# Side-chain swaps in a nanobody against an ArsR family regulator

An arginine on a loop marks this site on a bacterial DNA-binding transcriptional regulator of the ArsR family. Nearby helices present a largely nonpolar surface, where a nanobody was modelled. However plausible, all structures and binding effects described here were computed, not measured.

Target sequence: MENKSASKALSALGQETRLRVFRLLVQAGRGGKLAGDIAQELALPGATLSFHLKELGTAGLINAEQRGRTICYRADFQAMNALLAYLTENCCAGDDGCAGDMRC

Starting nanobody: QVQLQESGGGLVQAGESLRLSCAASGGTFRILTMGWFRQAPGKEREFVASIIIILEVTYAMDFVKGRFTISRDNSKNTLYLQMNSLKPEDTAVYYCAAHYLFGPELREEDINYWGQGTQVTVSS

Folding the sequences together gives this model.
């Protein structure tokens, strides 16, 4: 994962409503949630939710699937794992399992 | 590496509650998801519930939803499973599991560390 892609993902998650949407989709697992159910559970106007879903989708954090007349949204766990791996890639340098010395 | 130690199992009657604990030690930084599996006699080990640590998001399979609650105490590095309204079919060895990757629905073949298991027996 490149620094620009990580920055985009972090920017998308750095907004309270988008973080709430993302956490709800993570909790839904691979089954995902319909846009209407997300709006109802988070008490969001439809247009507001649509804007935030677009921002999360553009950042690569969620996927949309057309299901008849509705859209099912899912968190992209592979994308999230790539982001987390990028953020932690040097955290445990030289120390397997991150039990290392906390010295400077 | 990471070591997982379950406790809190035992014999209870149907309808009662039990809380399992899993103390985690070692280099747990790489662990993104923790969870519980169970294995009833003569059956394969099955996924029960998980928590994604950094988000504190929980997931539970439908057969325990509303009855079992997974939680974690960051200060003690301990995972819990609160089991309410227990049924005889919940009788199993319960295993604590730790996984490197982010994802609520855990699969046995992907688990990086296992506890030794704790027996839960629910009598009718």
């Amino acid at each position: 994962m490149e620094n620009k892609s990580a920055s985009k993902a972090l920017s998308a998650l750095g907004q309270e409503t988008r973080l709430r949407v993302f956490r709800l989709l993570v909790q839904a697992g691979r089954g995902g949630k319909l846009a209407g159910d997300i709006a109802q559970e988070l008490a969001l106007p439809g247009a507001t939710l649509s804007f935030h879903l677009k921002e999360l989708g553009t950042a690569g954090l969620i996927n949309a699937e057309q299901r008849g007349r509705t859209i099912c949204y899912r968190a992209d766990f592979q994308a999230m794992n790539a982001l987390l791996a990028y953020l932690t890639e040097n955290c445990c340098a030289g120390d397997d399992g991150c039990a290392g010395d906390m010295r400077c | 590496q990471v070591q997982l130690q379950e406790s809190g199992g035992g014999l209870v009657q149907a309808g009662e509650s039990l809380r399992l604990s899993c103390a985690a030690s070692g280099g747990t930084f790489r662990i993104l998801t923790m969870g519980w599996f169970r294995q009833a006699p003569g059956k394969e080990r099955e996924f029960v519930a998980s928590i994604i640590i950094i988000l504190e998001v929980t997931y539970a399979m439908d057969f325990v939803k509303g009855r079992f609650t997974i939680s974690r105490d960051n200060s003690k590095n301990t995972l819990y499973l609160q089991m309410n309204s227990l049924k005889p079919e919940d009788t199993a060895v319960y295993y604590c599991a730790a996984h490197y990757l982010f994802g609520p629905e855990l699969r046995e073949e992907d688990i990086n560390y296992w506890g030794q298991g704790t027996q839960v027996t629910v009598s009718s």

Numbering is sequential along each chain and follows no antibody scheme. Initially, the binder's CDR3 loop spanned the target's helical surface and reached its loop arginine, R30. CDR2 lay against target R23, V26 and Q27, and CDR1 touched target C98. Each variant made one swap in the current lead, the best design up to that point, and was compared with it.

## L to R at position 55

In CDR2, L55 rested on target V26 and hydrogen-bonded through its backbone to target R23. The swap's predicted effect on binding was strongly unfavorable, and it was dropped. No reliable pose emerged, perhaps because arginine brought positive charge close to target R23.

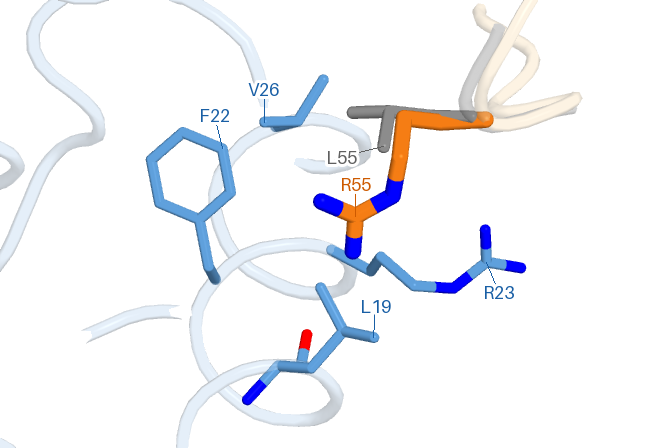
L to R at position 55, overlaid on the earlier pose near target L19, F22, R23 and V26, with the old side chain gray, the new one orange and target residues blue. The close-ups each come from a single predicted structure, whose polar contacts are dashed; some don't hold up in repeat predictions, and the text doesn't count them.

## R to F at position 30

The binder's own R30, in CDR1, had no persistent target contact. Phenylalanine left the nanobody a much weaker predicted binder and was rejected. The complex could not be modelled with confidence, which the contacts did not explain.

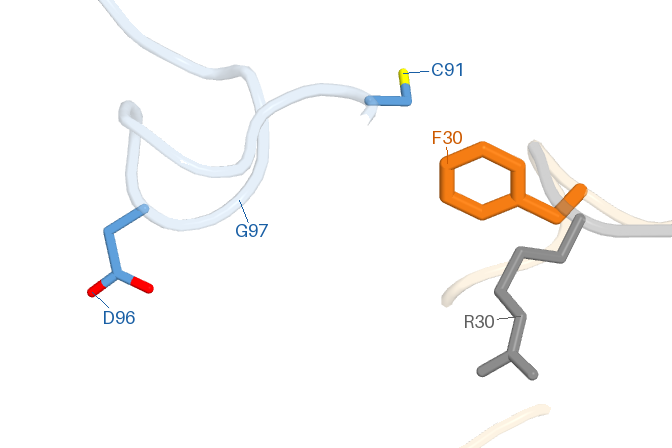
R to F at binder position 30, with target C91, D96 and G97.

## L to I at position 55

This swap shifted the branch point of the side chain lying on target V26, beside the backbone bond to target R23. The computed effect on affinity was beneficial, and the variant became the current lead. I55 kept the bond but lost the V26 packing, so the contacts offered no reason for the gain.

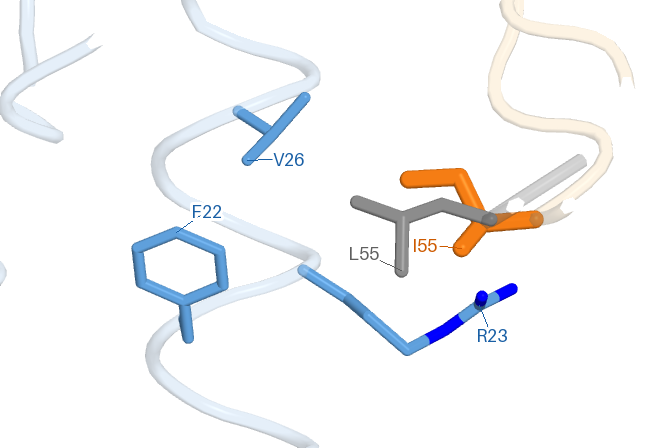
L to I at position 55, with target F22, R23 and V26.

## E to D at position 105

E105, in CDR3, lay against target G29 and R30, forming a salt bridge with the arginine and a hydrogen bond to its backbone. Shortening it was predicted to harm binding, and the lead stood. D105 nevertheless kept those interactions and added a bond from its own backbone, while binder D110 paired with target R30 and binder Y59 reached target A28. The added contacts left the decline unexplained.

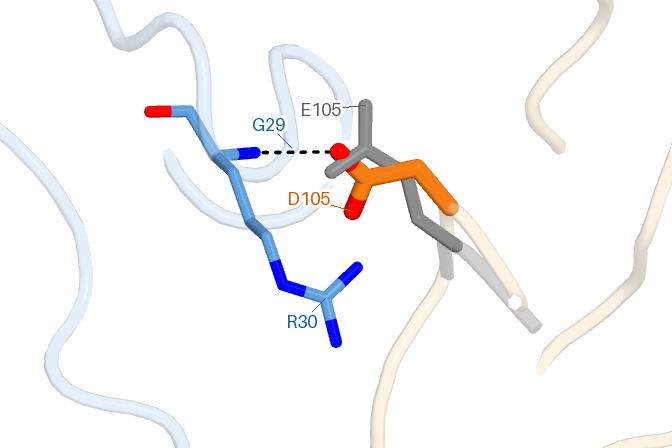
E to D at position 105, with target G29 and R30.

## H to A at position 99

H99, at the base of CDR3, made no lasting contact with the target. With alanine present, the binder's hold was expected to tighten, and the swap was carried forward. A99 also stayed clear of the target, but binder F29 gained packing on target C91 and C92, and I55 on target V26. Removing bulk may have let the loops settle differently.

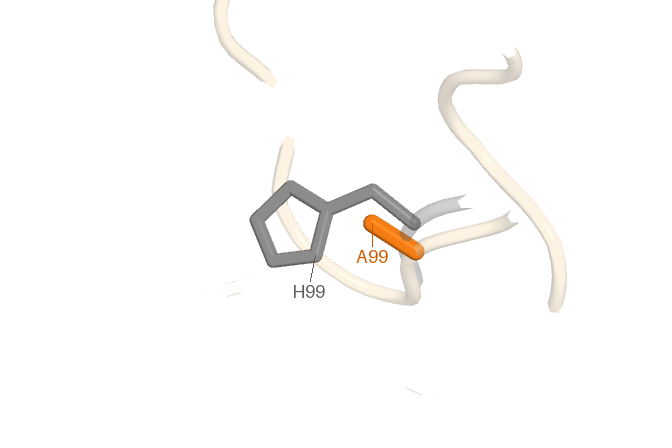
H to A at position 99, with no target residue near enough to draw.

## E to Q at position 56

E56, in CDR2, only grazed target R23. The predicted effect of neutralizing it was essentially null, and the lead was unchanged. Q56 grazed the same arginine, suggesting that the charge had contributed little.

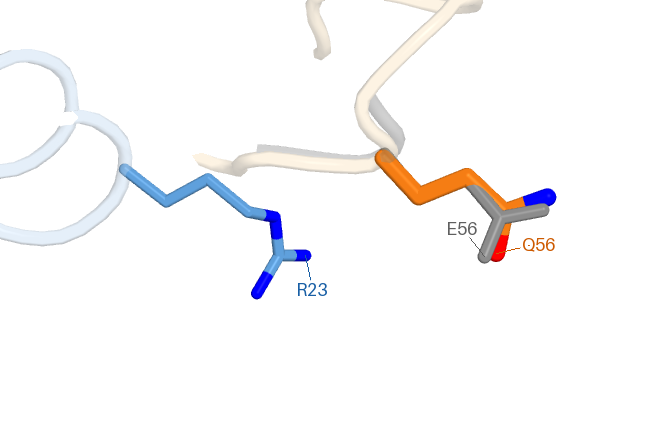
E to Q at position 56, with target R23.

## L to P at position 101

In the current lead, CDR3 residue L101 lightly touched target N81. Proline made for a far weaker binder in the prediction and was discarded. No dependable pose was found. Proline restricts the backbone and may have distorted the neighboring F102, whose main chain bonded to target N81.

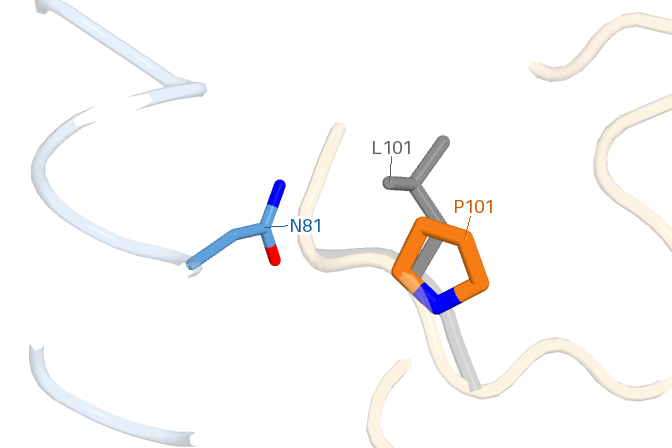
L to P at position 101, with target N81.

## I to K at position 54

I54, in CDR2, brushed target L84. The modelled effect of lysine on affinity was severely detrimental, so isoleucine stayed. The variant had no convincing pose, possibly because a charged group was poorly accommodated beside this nonpolar surface.

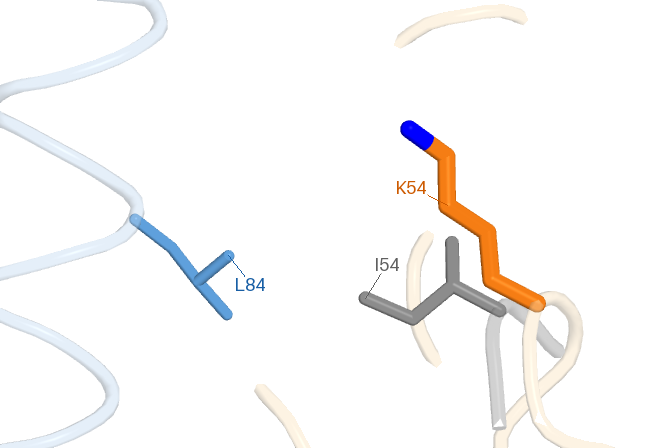
I to K at position 54, overlaid on the earlier pose near target L84.

## G to I at position 103

G103, in CDR3, made only glancing contact with target F77. For predicted binding, isoleucine was beneficial, and this variant took over as the current lead. I103 packed against both F77 and R30 of the target, probably filling space that glycine had left between the helix and the loop.

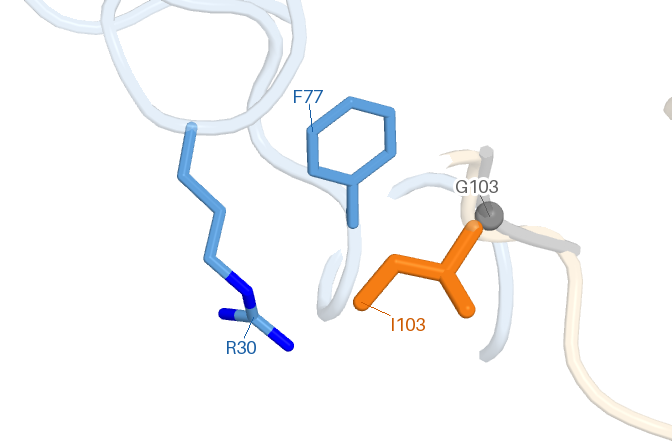
G to I at position 103, with target R30 and F77.

## I to F at position 55

I55 now touched target V26 and retained its backbone bond to target R23. With phenylalanine, the binder's grip was expected to remain about the same, and the swap was not adopted. F55 kept the bond and covered target F22, R23 and V26, but binder E105 lost its packing and hydrogen bond with target R30. These changes may have cancelled out.

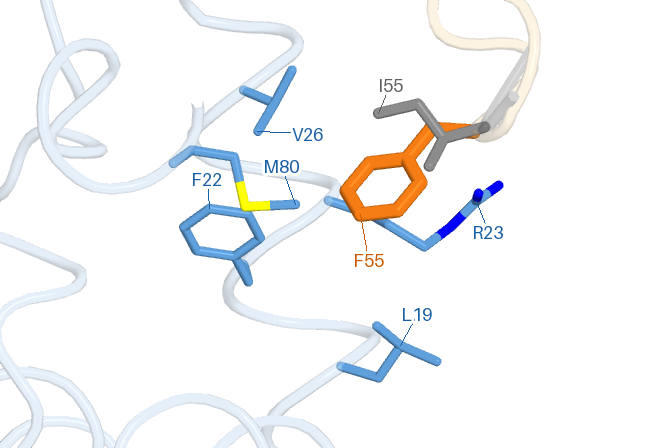
I to F at position 55, with target L19, F22, R23, V26 and M80.

## E to Y at position 105

In the current lead, E105 lay against target R30 and bonded to its backbone. Tyrosine had a strongly unfavorable computed effect on binding and was rejected. No trustworthy pose remained; a bulky, neutral ring probably suited this arginine-bearing loop less well than a carboxylate.

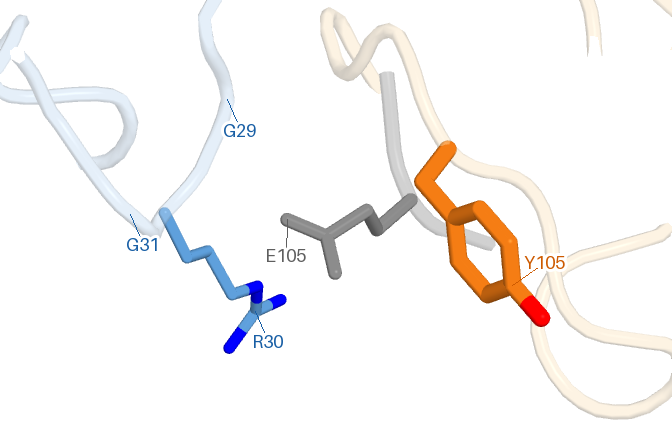
E to Y at position 105, with target G29, R30 and G31.

## I to P at position 55

I55 contributed packing on target V26 and a main-chain bond to target R23. Proline left a much poorer predicted binder, and the lead was retained. The model gave no reliable placement. Proline lacks an amide hydrogen and constrains the chain, either of which could have disrupted the bond shared by leucine, isoleucine and phenylalanine.

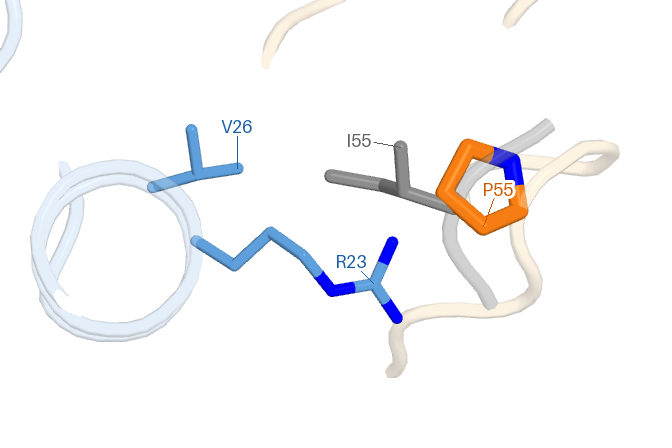
I to P at position 55, with target R23 and V26.

## F to N at position 102

F102, in CDR3, nestled among target V26, F77, M80 and L84, with its backbone bonded to target N81. The expected effect of asparagine on affinity was highly detrimental, and it was not kept. The pose became uncertain, probably because a small polar amide could not replace the ring in this hydrophobic patch.

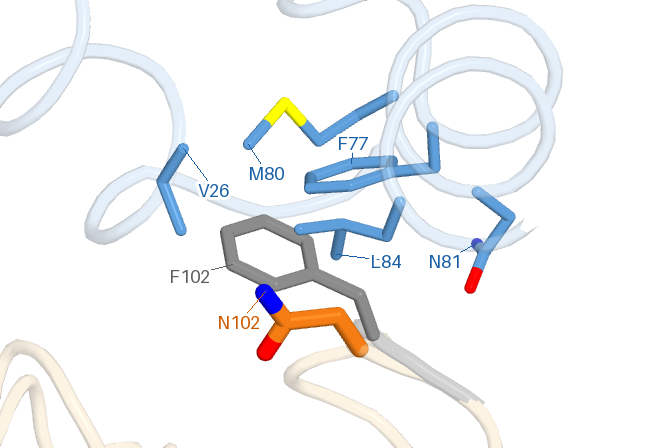
F to N at position 102, overlaid on the earlier pose near target V26, F77, M80, N81 and L84.

## F to Y at position 29

F29, in CDR1, leaned on target C92. For modelled binding, adding a hydroxyl was inconsequential, and phenylalanine remained. Y29 touched target C92 and C98, suggesting that either ring could serve beside these cysteines.

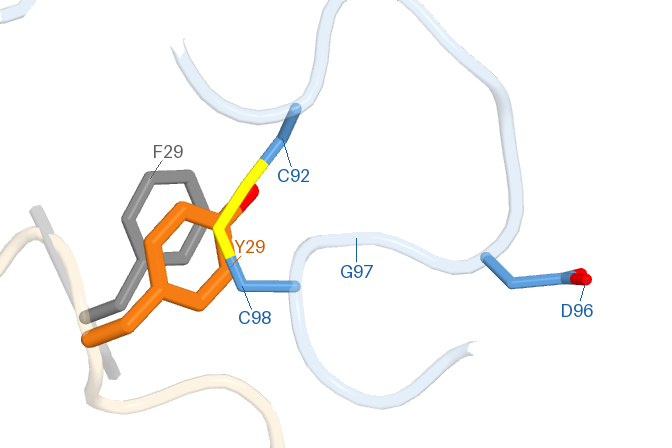
F to Y at position 29, with target C92, D96, G97 and C98.

## L to T at position 101

L101 by now packed against target N81. With threonine in its place, the binder's hold was predicted to loosen, and the swap was dropped. T101 scarcely reached N81. Binder R107 gained contact with target R30, but E105 lost its packing and hydrogen bond there, so the shorter side chain may have unsettled CDR3.

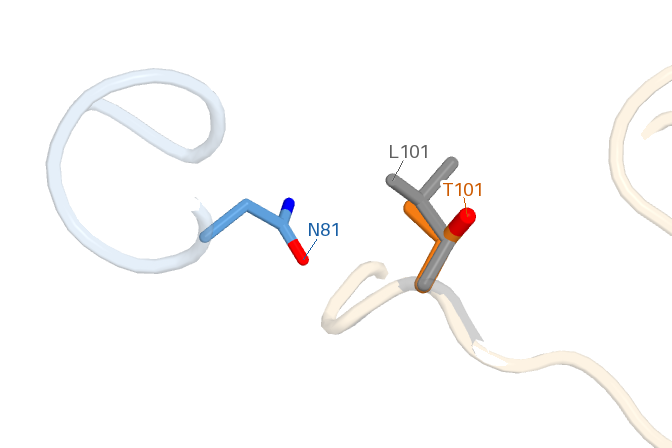
L to T at position 101, with target N81.

## E to D at position 105

This swap was revisited in a lead that now carried A99 and I103, where E105 touched target R30 and bonded to its backbone but formed no salt bridge. The predicted effect on binding was favorable, and the variant became the current lead.

D105 packed on target G29 and R30, and engaged the arginine through a salt bridge and hydrogen bonds involving both backbones. Binder D110 also paired with target R30, R107 packed on it, and P104 reached target G29, although I55 left target V26. Aspartate had made the same contacts when it fared worse, so its value apparently depended on A99, I103 or both.

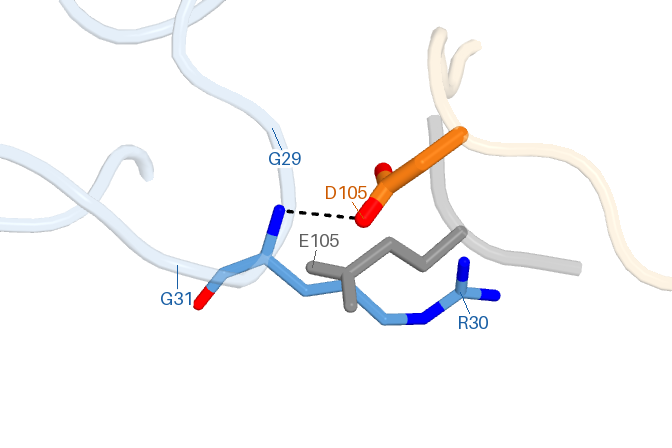
E to D at position 105, with target G29, R30 and G31.

## L to W at position 106

L106, in CDR3, skimmed target R30. Tryptophan yielded a weaker predicted binder and was set aside. W106 came no closer to engaging the arginine, and binder L101 lost its packing on target N81, hinting that the bulk shifted the loop.

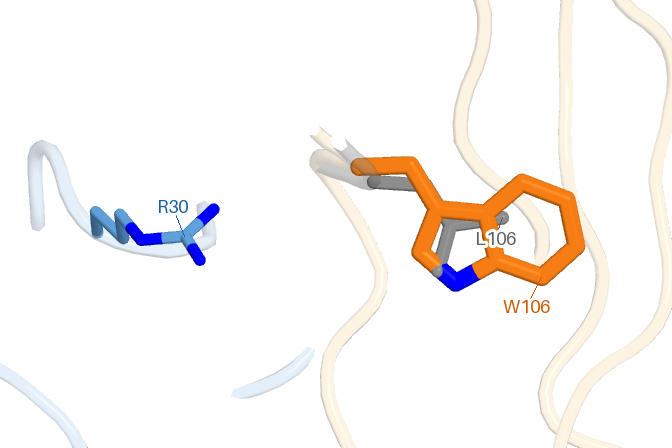
L to W at position 106, with target R30.

## D to Y at position 110

D110, in CDR3, formed a salt bridge with target R30. The computed effect of tyrosine on affinity was detrimental, so aspartate stayed. Y110 packed on the arginine and hydrogen-bonded to it, which evidently did not make up for the lost charge pair. Binder I55 regained target V26, while F29 lost target C91.

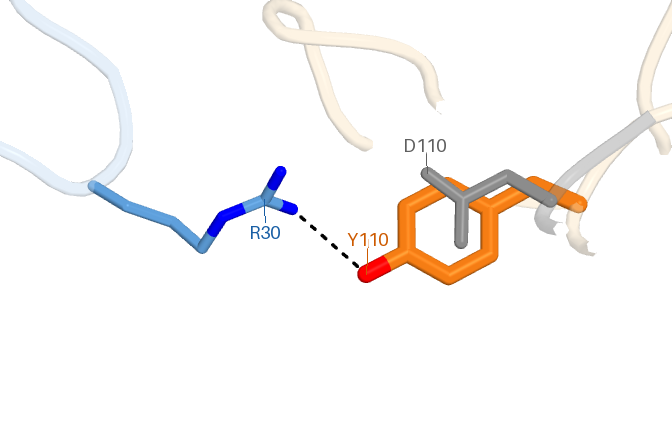
D to Y at position 110, with target R30.

## I to D at position 103

I103 lay against target R30 and F77. For binding, aspartate was predicted to be harmful, and it was rejected. D103 formed a salt bridge with R30 and still touched F77. Binder I55, V57 and P104 gained packing around target R23 and V26, but L101 lost target N81, and P104 and D105 lost target G29. A carboxylate probably suited the aromatic neighbor poorly and displaced the loop.

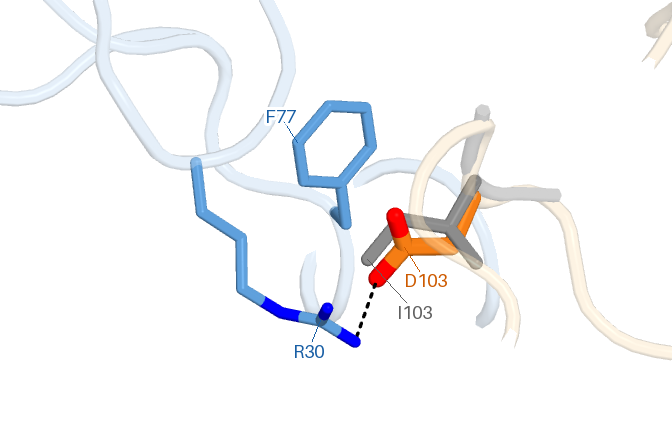
I to D at position 103, with target R30 and F77.

## The best design and what the target favors

The best design combined L to I at position 55, H to A at position 99, G to I at position 103 and E to D at position 105. Its interface was modelled with confidence, and its predicted binding was far better than that of the starting nanobody.

Final nanobody: QVQLQESGGGLVQAGESLRLSCAASGGTFRILTMGWFRQAPGKEREFVASIIIIIEVTYAMDFVKGRFTISRDNSKNTLYLQMNSLKPEDTAVYYCAAAYLFIPDLREEDINYWGQGTQVTVSS

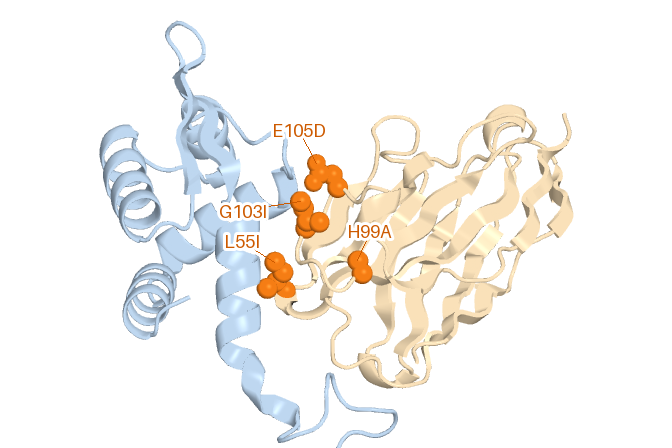
The whole final complex, with the target pale blue, the binder pale orange and side chains that differ from the start as orange spheres.

The predictions favored a hydrophobic CDR3 core: F102 among target V26, F77, M80 and L84, flanked by L101 on target N81 and I103 against target F77 and R30. They favored acids at binder positions 105 and 110 to pair with target R30, with aspartate preferred at 105 only once A99 and I103 were present. Position 55 called for a nonpolar residue able to keep the backbone bond to target R23, while position 29 accepted phenylalanine or tyrosine.

The models disfavored positive charge at binder positions 54 and 55, proline at 55 and 101, small polar residues at 101 to 103, and large aromatics at 30, 105, 106 and 110. Extra contacts alone did not assure better predicted binding.